Changing a nanobody against a VapC family toxin

The target is a type II toxin-antitoxin system VapC family toxin from the Terrabacteria group, possibly a single domain of it: MKIVLDTNVLSELMKPQGSQTVKSWVAAQPRENLFTTSINQAEILGGIAIMPEGKRSKALQELAQAMFTEDFAGQILVFDSDSANCFAQITSDRRKKGKPIA

The starting nanobody, numbered sequentially along its chain, is: EVQLVESGGGLVRAGGSLRLSCAASLRSSRIRIIDFGWFRQDPGKEREFVAAIEWRLDLKSYPDSVKGRFTISKDNARNAVYLQMNNLKPEDTAVYYCAVRTHRSRSRSEYDYWGQGTQVTVSS

Predicted starting complex, target first:
């Protein structure tokens, strides 16, 4: 079963002291079933880009780059205009959290 | 190019505890650990997964048979992992192996380097 991790879950994974509940849940899933989207990737990278320059922002940039290029290699769903329109219709009816894709 | 040294095995009564250690010696500063795993094997049986820790994101995995009793932890500075085994049962008796993956596997299941193993014996 494929699962799409949203930006909030990704942020928790990147924190050394992030939620152990979230980390344990992610760790319990087969890694081949864990996906994210190019929109979630953009949100993470964009959030880091607006941070003050320094050791913390540089460390987060390196972690994010490694996470997306290595940990999610081949598991980042590309979100185009047609997919965005369909996704917006579905999600306007529901709140977003990491949701399974069946 | 990675040498693994396990320690901490031994004989313990049922209900007792042991802590296993595994230290990785890296031949090159360019080698990166992707994850550590602990496995165990009885003679004549297939090797059984016991615990793993993904190094970058600190993601820990356990099968149901040991969940809640065993805990994997790491020491980044020493390239070492530990397996705390509590409430041990006779069925936990096995040779325990430390393993390391240093490449993103195309299959995501292959460990590159293995230790020689350490015996854990749980008497009733």
């Amino acid at each position: 079963m494929k699962i799409v991790l949203d930006t909030n879950v990704l942020s928790e994974l990147m924190k050394p002291q992030g939620s152990q509940t979230v980390k344990s849940w992610v760790a319990a899933q087969p890694r081949e079933n864990l996906f994210t989207t190019s929109i979630n990737q953009a949100e993470i990278l964009g959030g880091i880009a607006i941070m003050p320059e320094g050791k913390r922002s540089k460390a987060l940039q390196e972690l994010a780059q490694a996470m997306f290029t290595e940990d999610f290699a081949g598991q980042i769903l590309v979100f185009d205009s047609d997919s965005a329109n369909c996704f917006a219709q579905i999600t306007s009816d529901r709140r977003k959290k990491g949701k399974p894709i069946a | 190019e990675v040498q693994l040294v396990e320690s901490g095995g031994g004989l313990v009564r049922a209900g007792g505890s042991l802590r296993l250690s595994c230290a990785a010696s890296l031949r090159s500063s360019r080698i990166r650990i992707i994850d550590f795993g602990w496995f165990r094997q009885d003679p004549g049986k297939e090797r059984e997964f016991v615990a793993a820790i993904e190094w970058r994101l600190d993601l820990k995995s356990y099968p149901d048979s040991v969940k809640g009793r065993f805990t994997i932890s790491k020491d980044n500075a020493r390239n070492a992992v530990y397996l705390q085994m509590n409430n041990l049962k006779p069925e936990d008796t096995a040779v325990y192996y430390c393993a390391v993956r240093t490449h993103r596997s195309r299959s995501r299941s292959e460990y590159d380097y293995w230790g020689q193993g350490t015996q854990v014996t749980v008497s009733s």

All structures and effects on binding described here come from computation, not experiment.

What happens with L57->N/R104->G/R108->K? Binder L57 lies in CDR2 and both arginines in CDR3. The starting design, our first reference, cannot be placed reliably on the target, so their contacts are unknown. Result: the variant is a poorer predicted binder. Its placement is also uncertain, leaving no contacts to explain why.

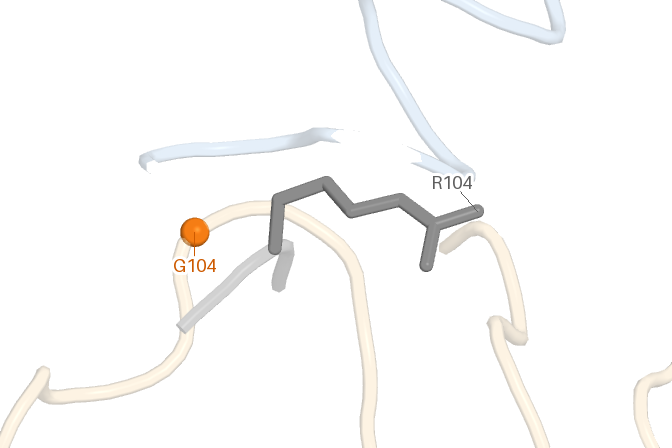
R104->G, with no target residue near enough to draw; close-ups show old side chains in gray, new ones in orange and target residues in blue. In every panel, a dashed line is a polar contact in that particular model; a bond that most other predictions lack is treated as absent in the text.

How does R56->L/R104->Y/R108->L fare? It replaces arginines in CDR2 and CDR3, none with known contacts, by uncharged side chains. Result: this too is a poorer predicted binder. No dependable binding position emerges, and the changes cannot be judged separately.

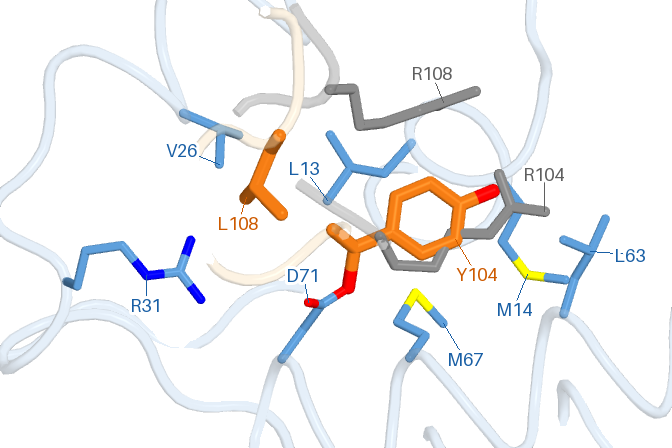
R104->Y/R108->L, shown with target residues including L13, R31, M67 and D71.

What does H103->N do? A small neutral amide replaces a CDR3 histidine whose contacts are unknown. Result: a better predicted binder, which becomes the reference. The nanobody now takes a defined position on the target. N103 only grazes target E70, too little to explain the gain.

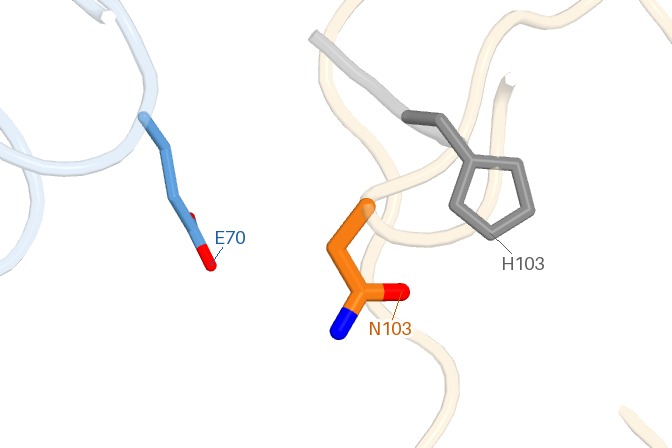
H103->N beside target E70.

With N103 in place, what about L59->F? This CDR2 leucine rests against L13 and K23 on the target's helices. Result: the variant is a far poorer predicted binder, with no reliable placement. Phenylalanine is also hydrophobic, so its larger, flatter shape may be the problem.

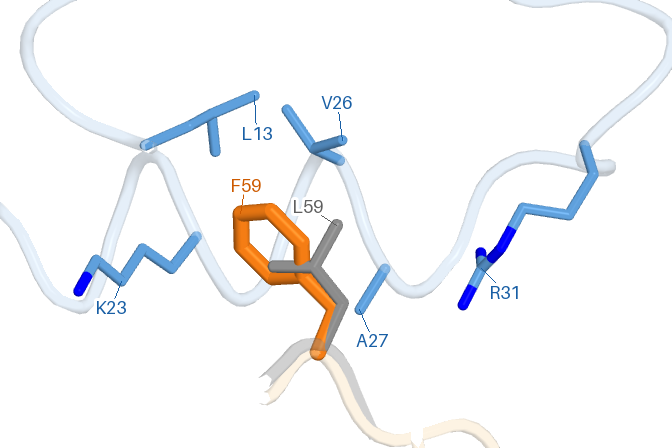
L59->F with target L13, K23, V26, A27 and R31.

What follows from R56->H/L59->A/N103->R? Binder R56 lies against target L63, A66 and M67 and forms salt bridges with target E70 and D71. Binder L59 touches target L13 and K23, while N103 brushes target E70. Result: a far poorer predicted binder that no longer settles on the target. Histidine is short and mostly neutral, and alanine covers little surface, so lost charge pairing and packing are plausible causes, though neither is isolated.

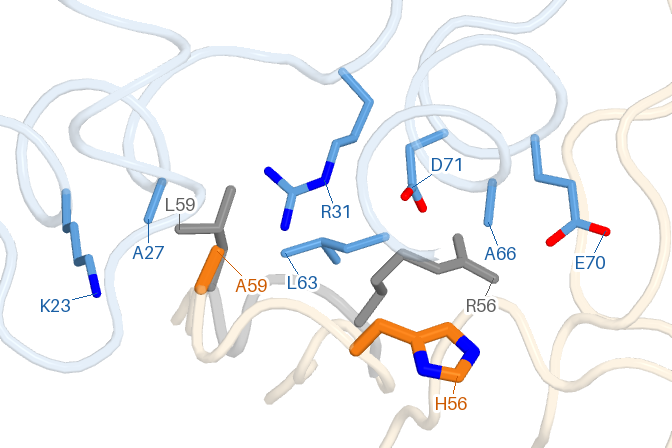
R56->H/L59->A with target residues including K23, L63, E70 and D71.

Does R104->Y matter by itself? This CDR3 arginine has no lasting contact with the target. Result: the change makes a far poorer predicted binder, and the placement becomes uncertain. The contacts offer no explanation.

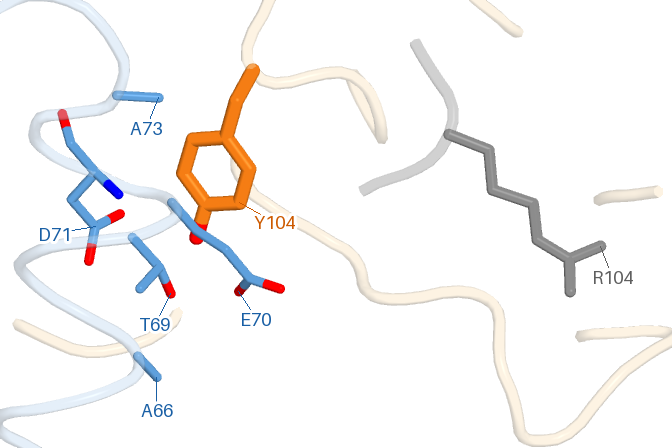
R104->Y with target A66, T69, E70, D71 and A73.

How does the hydrophobic set I34->V/L57->V/L59->F compare? Binder I34, in CDR1, leans on target E70. Binder L57 packs against target L13 and M67, and L59 against target L13 and K23. Result: this variant is a far poorer predicted binder, lacking a settled position. L59->F had that effect alone, so we learn little about the shorter valines.

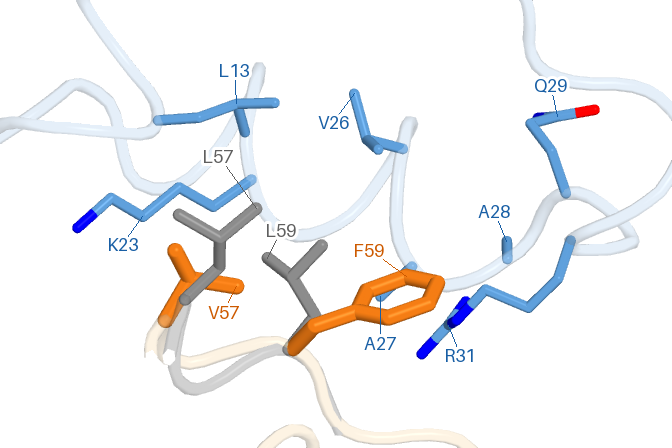
L57->V/L59->F with target residues including L13, K23, V26 and A27.

What happens when CDR3 takes R101->E/N103->P/S107->R? Binder R101 and S107 have no consistent target contact, and N103 just reaches target E70. Result: the outcome is a far poorer predicted binder, which cannot be placed with confidence. Proline restricts the backbone and might reshape the loop, but its effect cannot be separated from the charge changes.

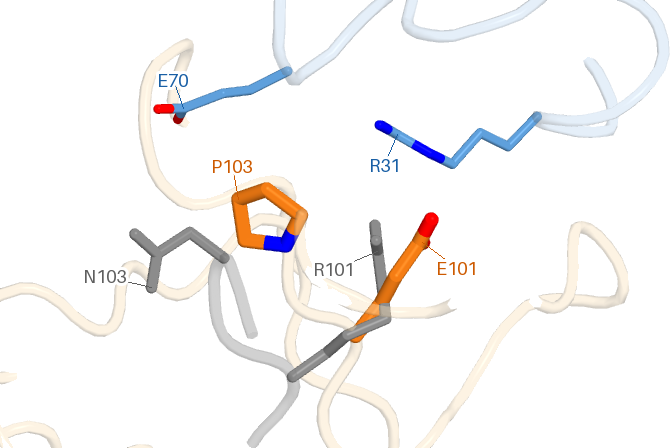
R101->E/N103->P with target R31 and E70.

What does the charge reversal R108->E do? This CDR3 arginine hydrogen-bonds to the backbone of A73, in a target loop. Result: the variant loses its defined position and is a far poorer predicted binder. Glutamate cannot donate a side-chain hydrogen bond to a backbone carbonyl, and its charge may suit this acidic part of the target badly.

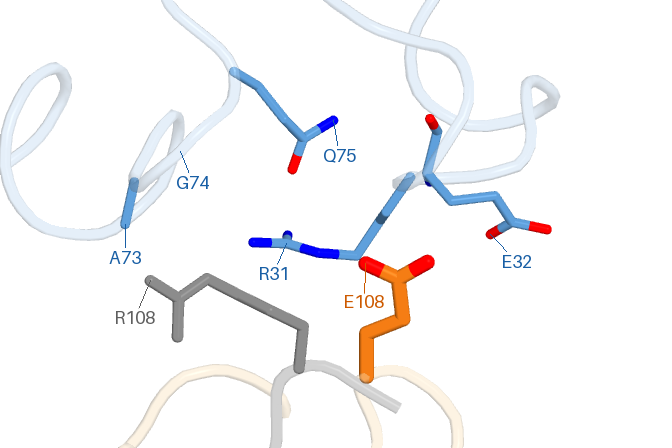
R108->E with target R31, E32, A73, G74 and Q75.

What is the effect of L57->P? The binder's leucine sits against hydrophobic L13 and M67 of the target. Result: proline gives a far poorer predicted binder with no trustworthy placement. It probably lacks the reach to cover that patch, and may also distort CDR2.

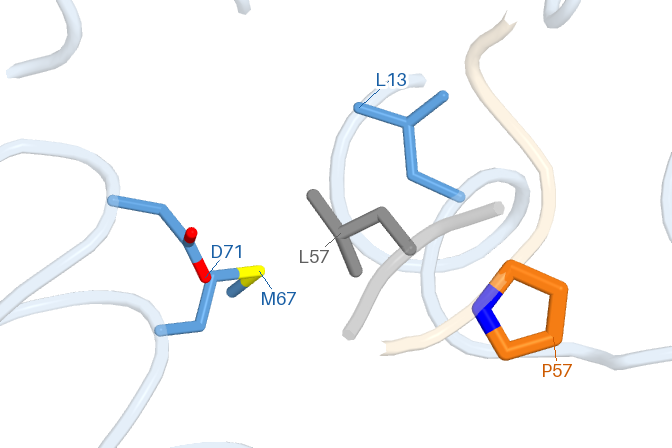
L57->P with target L13, M67 and D71.

What about R56->L alone? The arginine packs along target L63, A66 and M67 and pairs its charge with target E70 and D71. Result: again a far poorer predicted binder, without a clear position. Leucine can pack but cannot form salt bridges, suggesting that this site needs arginine's charged tip as well as its long stem.

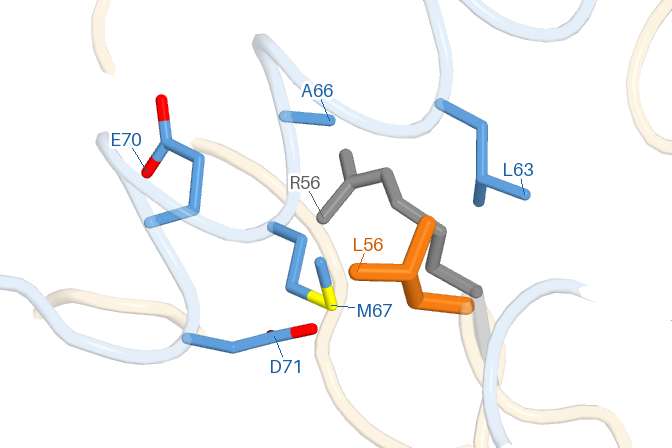
R56->L with target L63, A66, M67, E70 and D71.

How does R32->Y turn out? This CDR1 arginine both lies against target E70 and forms a salt bridge with it. Result: the variant is a far poorer predicted binder, and its position is uncertain. Tyrosine offers surface but no positive charge, so the missing salt bridge is a likely cause.

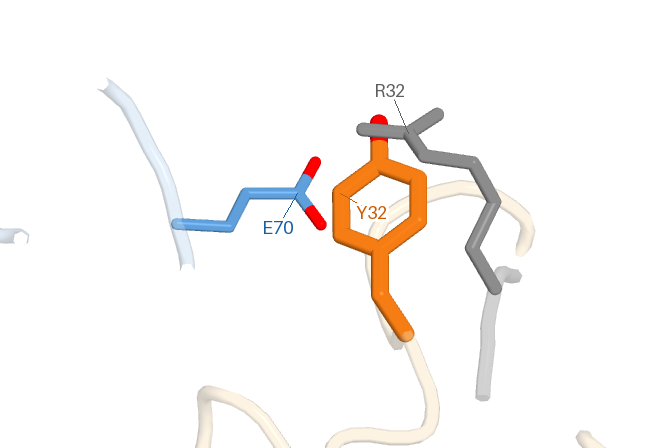
R32->Y beside target E70.

What comes of R32->N/E54->D/L57->V? Binder R32 pairs with target E70, and L57 touches target L13 and M67. Binder E54, in CDR2, sits near target D71, which is also negative. Result: together they make a far poorer predicted binder, with no dependable placement. Asparagine, like tyrosine, cannot keep the salt bridge, aspartate retains the negative charge, and valine shortens a packing side chain. Any of these could contribute.

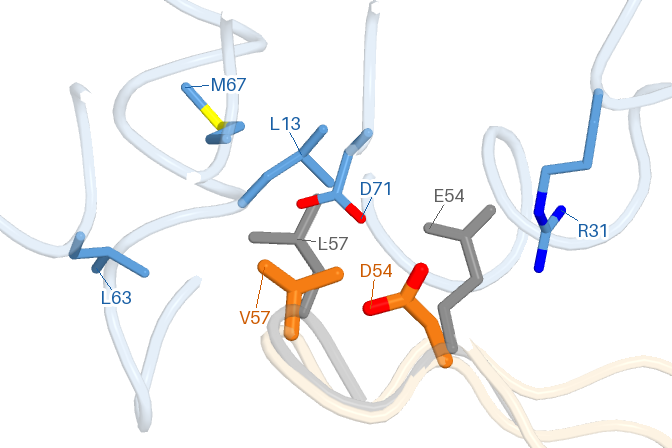
E54->D/L57->V with target L13, R31, L63, M67 and D71.

How does R56->K/L57->I/N103->A compare? Binder R56 packs on the target helix and pairs with its E70 and D71, L57 meets target L13 and M67, and N103 skims target E70. Result: a far poorer predicted binder, whose position is unresolved. Charge at 56 and hydrophobicity at 57 are preserved, so exact shape may matter, although losing N103 could equally be responsible.

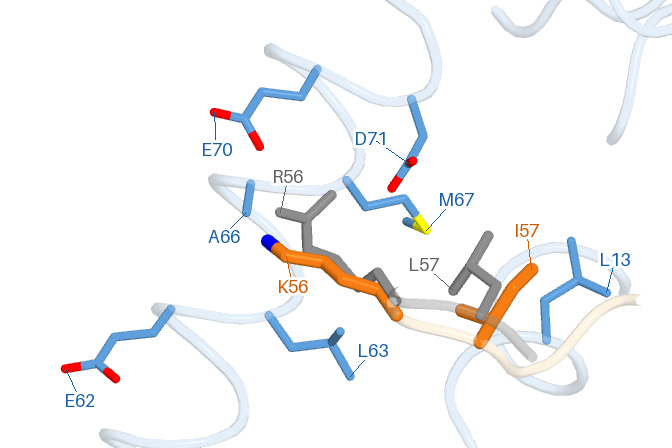
R56->K/L57->I with target residues including L13, M67, E70 and D71.

What does E54->F do? It puts an aromatic ring in place of the CDR2 glutamate lying near the like charge of target D71. Result: the variant is a far better predicted binder and becomes the reference. F54 packs against target A27, R31 and L34. Elsewhere, binder R56 gains packing with target E70, R108 hydrogen-bonds to that residue's backbone, and S109 meets target E32. The change probably both relieves repulsion and adds buried surface.

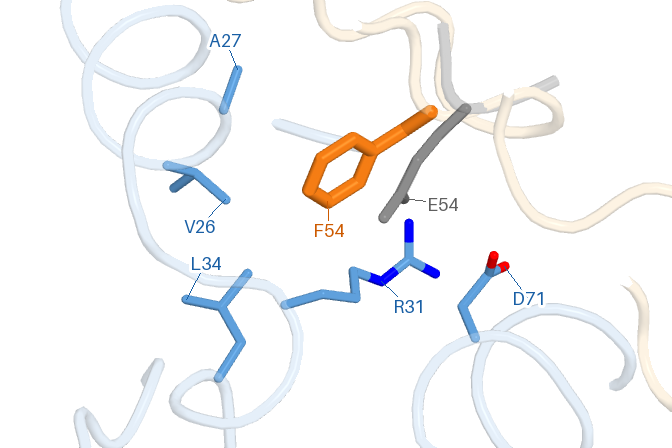
E54->F with target V26, A27, R31, L34 and D71.

With N103 and F54 carried forward, what about R101->E/R104->Y/S109->G in CDR3? Binder R101 now lies against target R31, positive beside positive. Binder R104 has no persistent contact, and S109 rests on target E32. Result: this is a better predicted binder, and the new reference. E101 forms a salt bridge with target R31, G109 lightly touches target R31 and E32, and Y104 holds no steady contact. Binder R108 shifts its packing from target E32 to D71, while F54 loses packing with target A27 and R56 with target E70.

Turning repulsion into attraction is a plausible reason, but no change is isolated. E101 and Y104 each appeared in poorer predicted binders earlier, so their effects may depend on F54 or other accompanying changes.

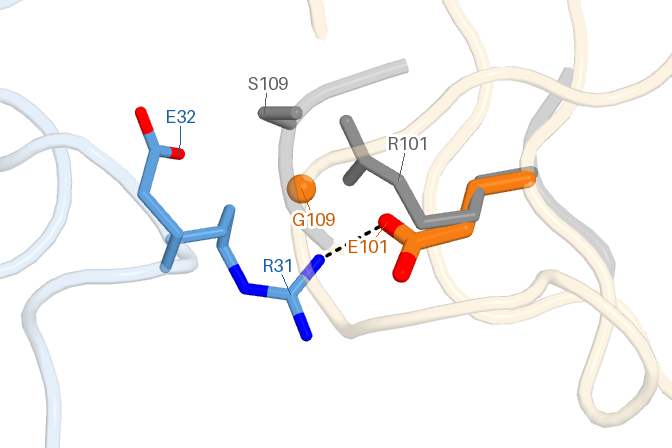
R101->E/S109->G with target R31 and E32.

What happens with S29->P/F36->M/S107->R? Neither the CDR1 residues S29 and F36 nor S107 in CDR3 makes regular contact with the target. Result: the variant is a comparable predicted binder, and the reference stays. P29 and M36 remain out of steady contact, R107 grazes target E32, and binder R56 picks up packing with target M67. These differences appear too minor to matter.

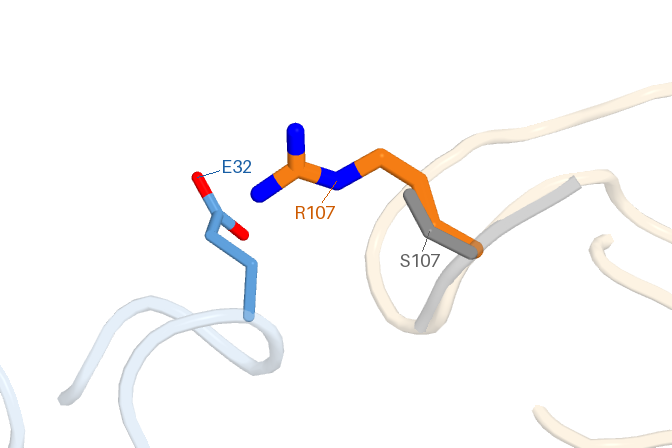
S107->R beside target E32.

The best design overall carries E54->F/R101->E/H103->N/R104->Y/S109->G. It is a far better predicted binder than the start, with a confidently modelled interface. Its sequence is: EVQLVESGGGLVRAGGSLRLSCAASLRSSRIRIIDFGWFRQDPGKEREFVAAIFWRLDLKSYPDSVKGRFTISKDNARNAVYLQMNNLKPEDTAVYYCAVETNYSRSRGEYDYWGQGTQVTVSS

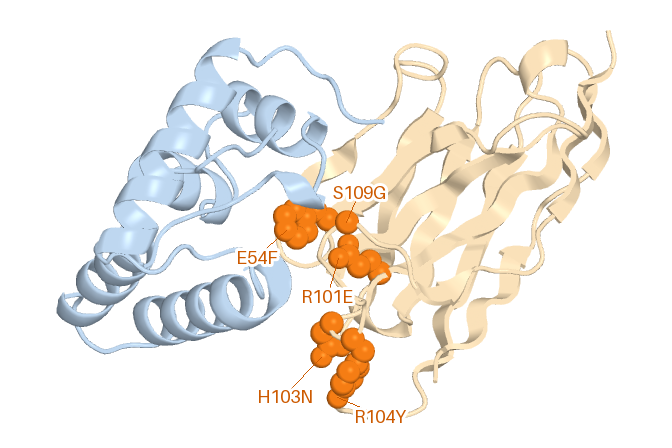
The final complex, with the target in pale blue, the binder in pale orange and side chains that differ from the start as orange spheres.

Against this target, the predictions favor matched charges around a hydrophobic CDR2 contact. Target E70 and D71 call for arginines: binder R32 pairs with E70, R56 pairs with both, and R108 hydrogen-bonds to the E70 backbone while packing on target D71 and Q75. Target R31 suits acidic partners, here binder D35 and E101, though binder R108 remains close to its like charge.

For packing, the predictions favor phenylalanine at binder position 54, against target R31 and D71, leucine at 57, against target L13 and M67, and leucine at 59, against target L13, K23, V26 and A27. Binder I34 and S61 add contact with target E70 and A27 respectively, but neither is tested alone. Asparagine is favored at 103 for reasons the contacts leave open.

The predictions argue against an acid at binder position 54 or 108, uncharged replacements for R32 or R56, proline at 57 and phenylalanine at 59. Even a position without steady contacts, such as 104, is not necessarily free to change.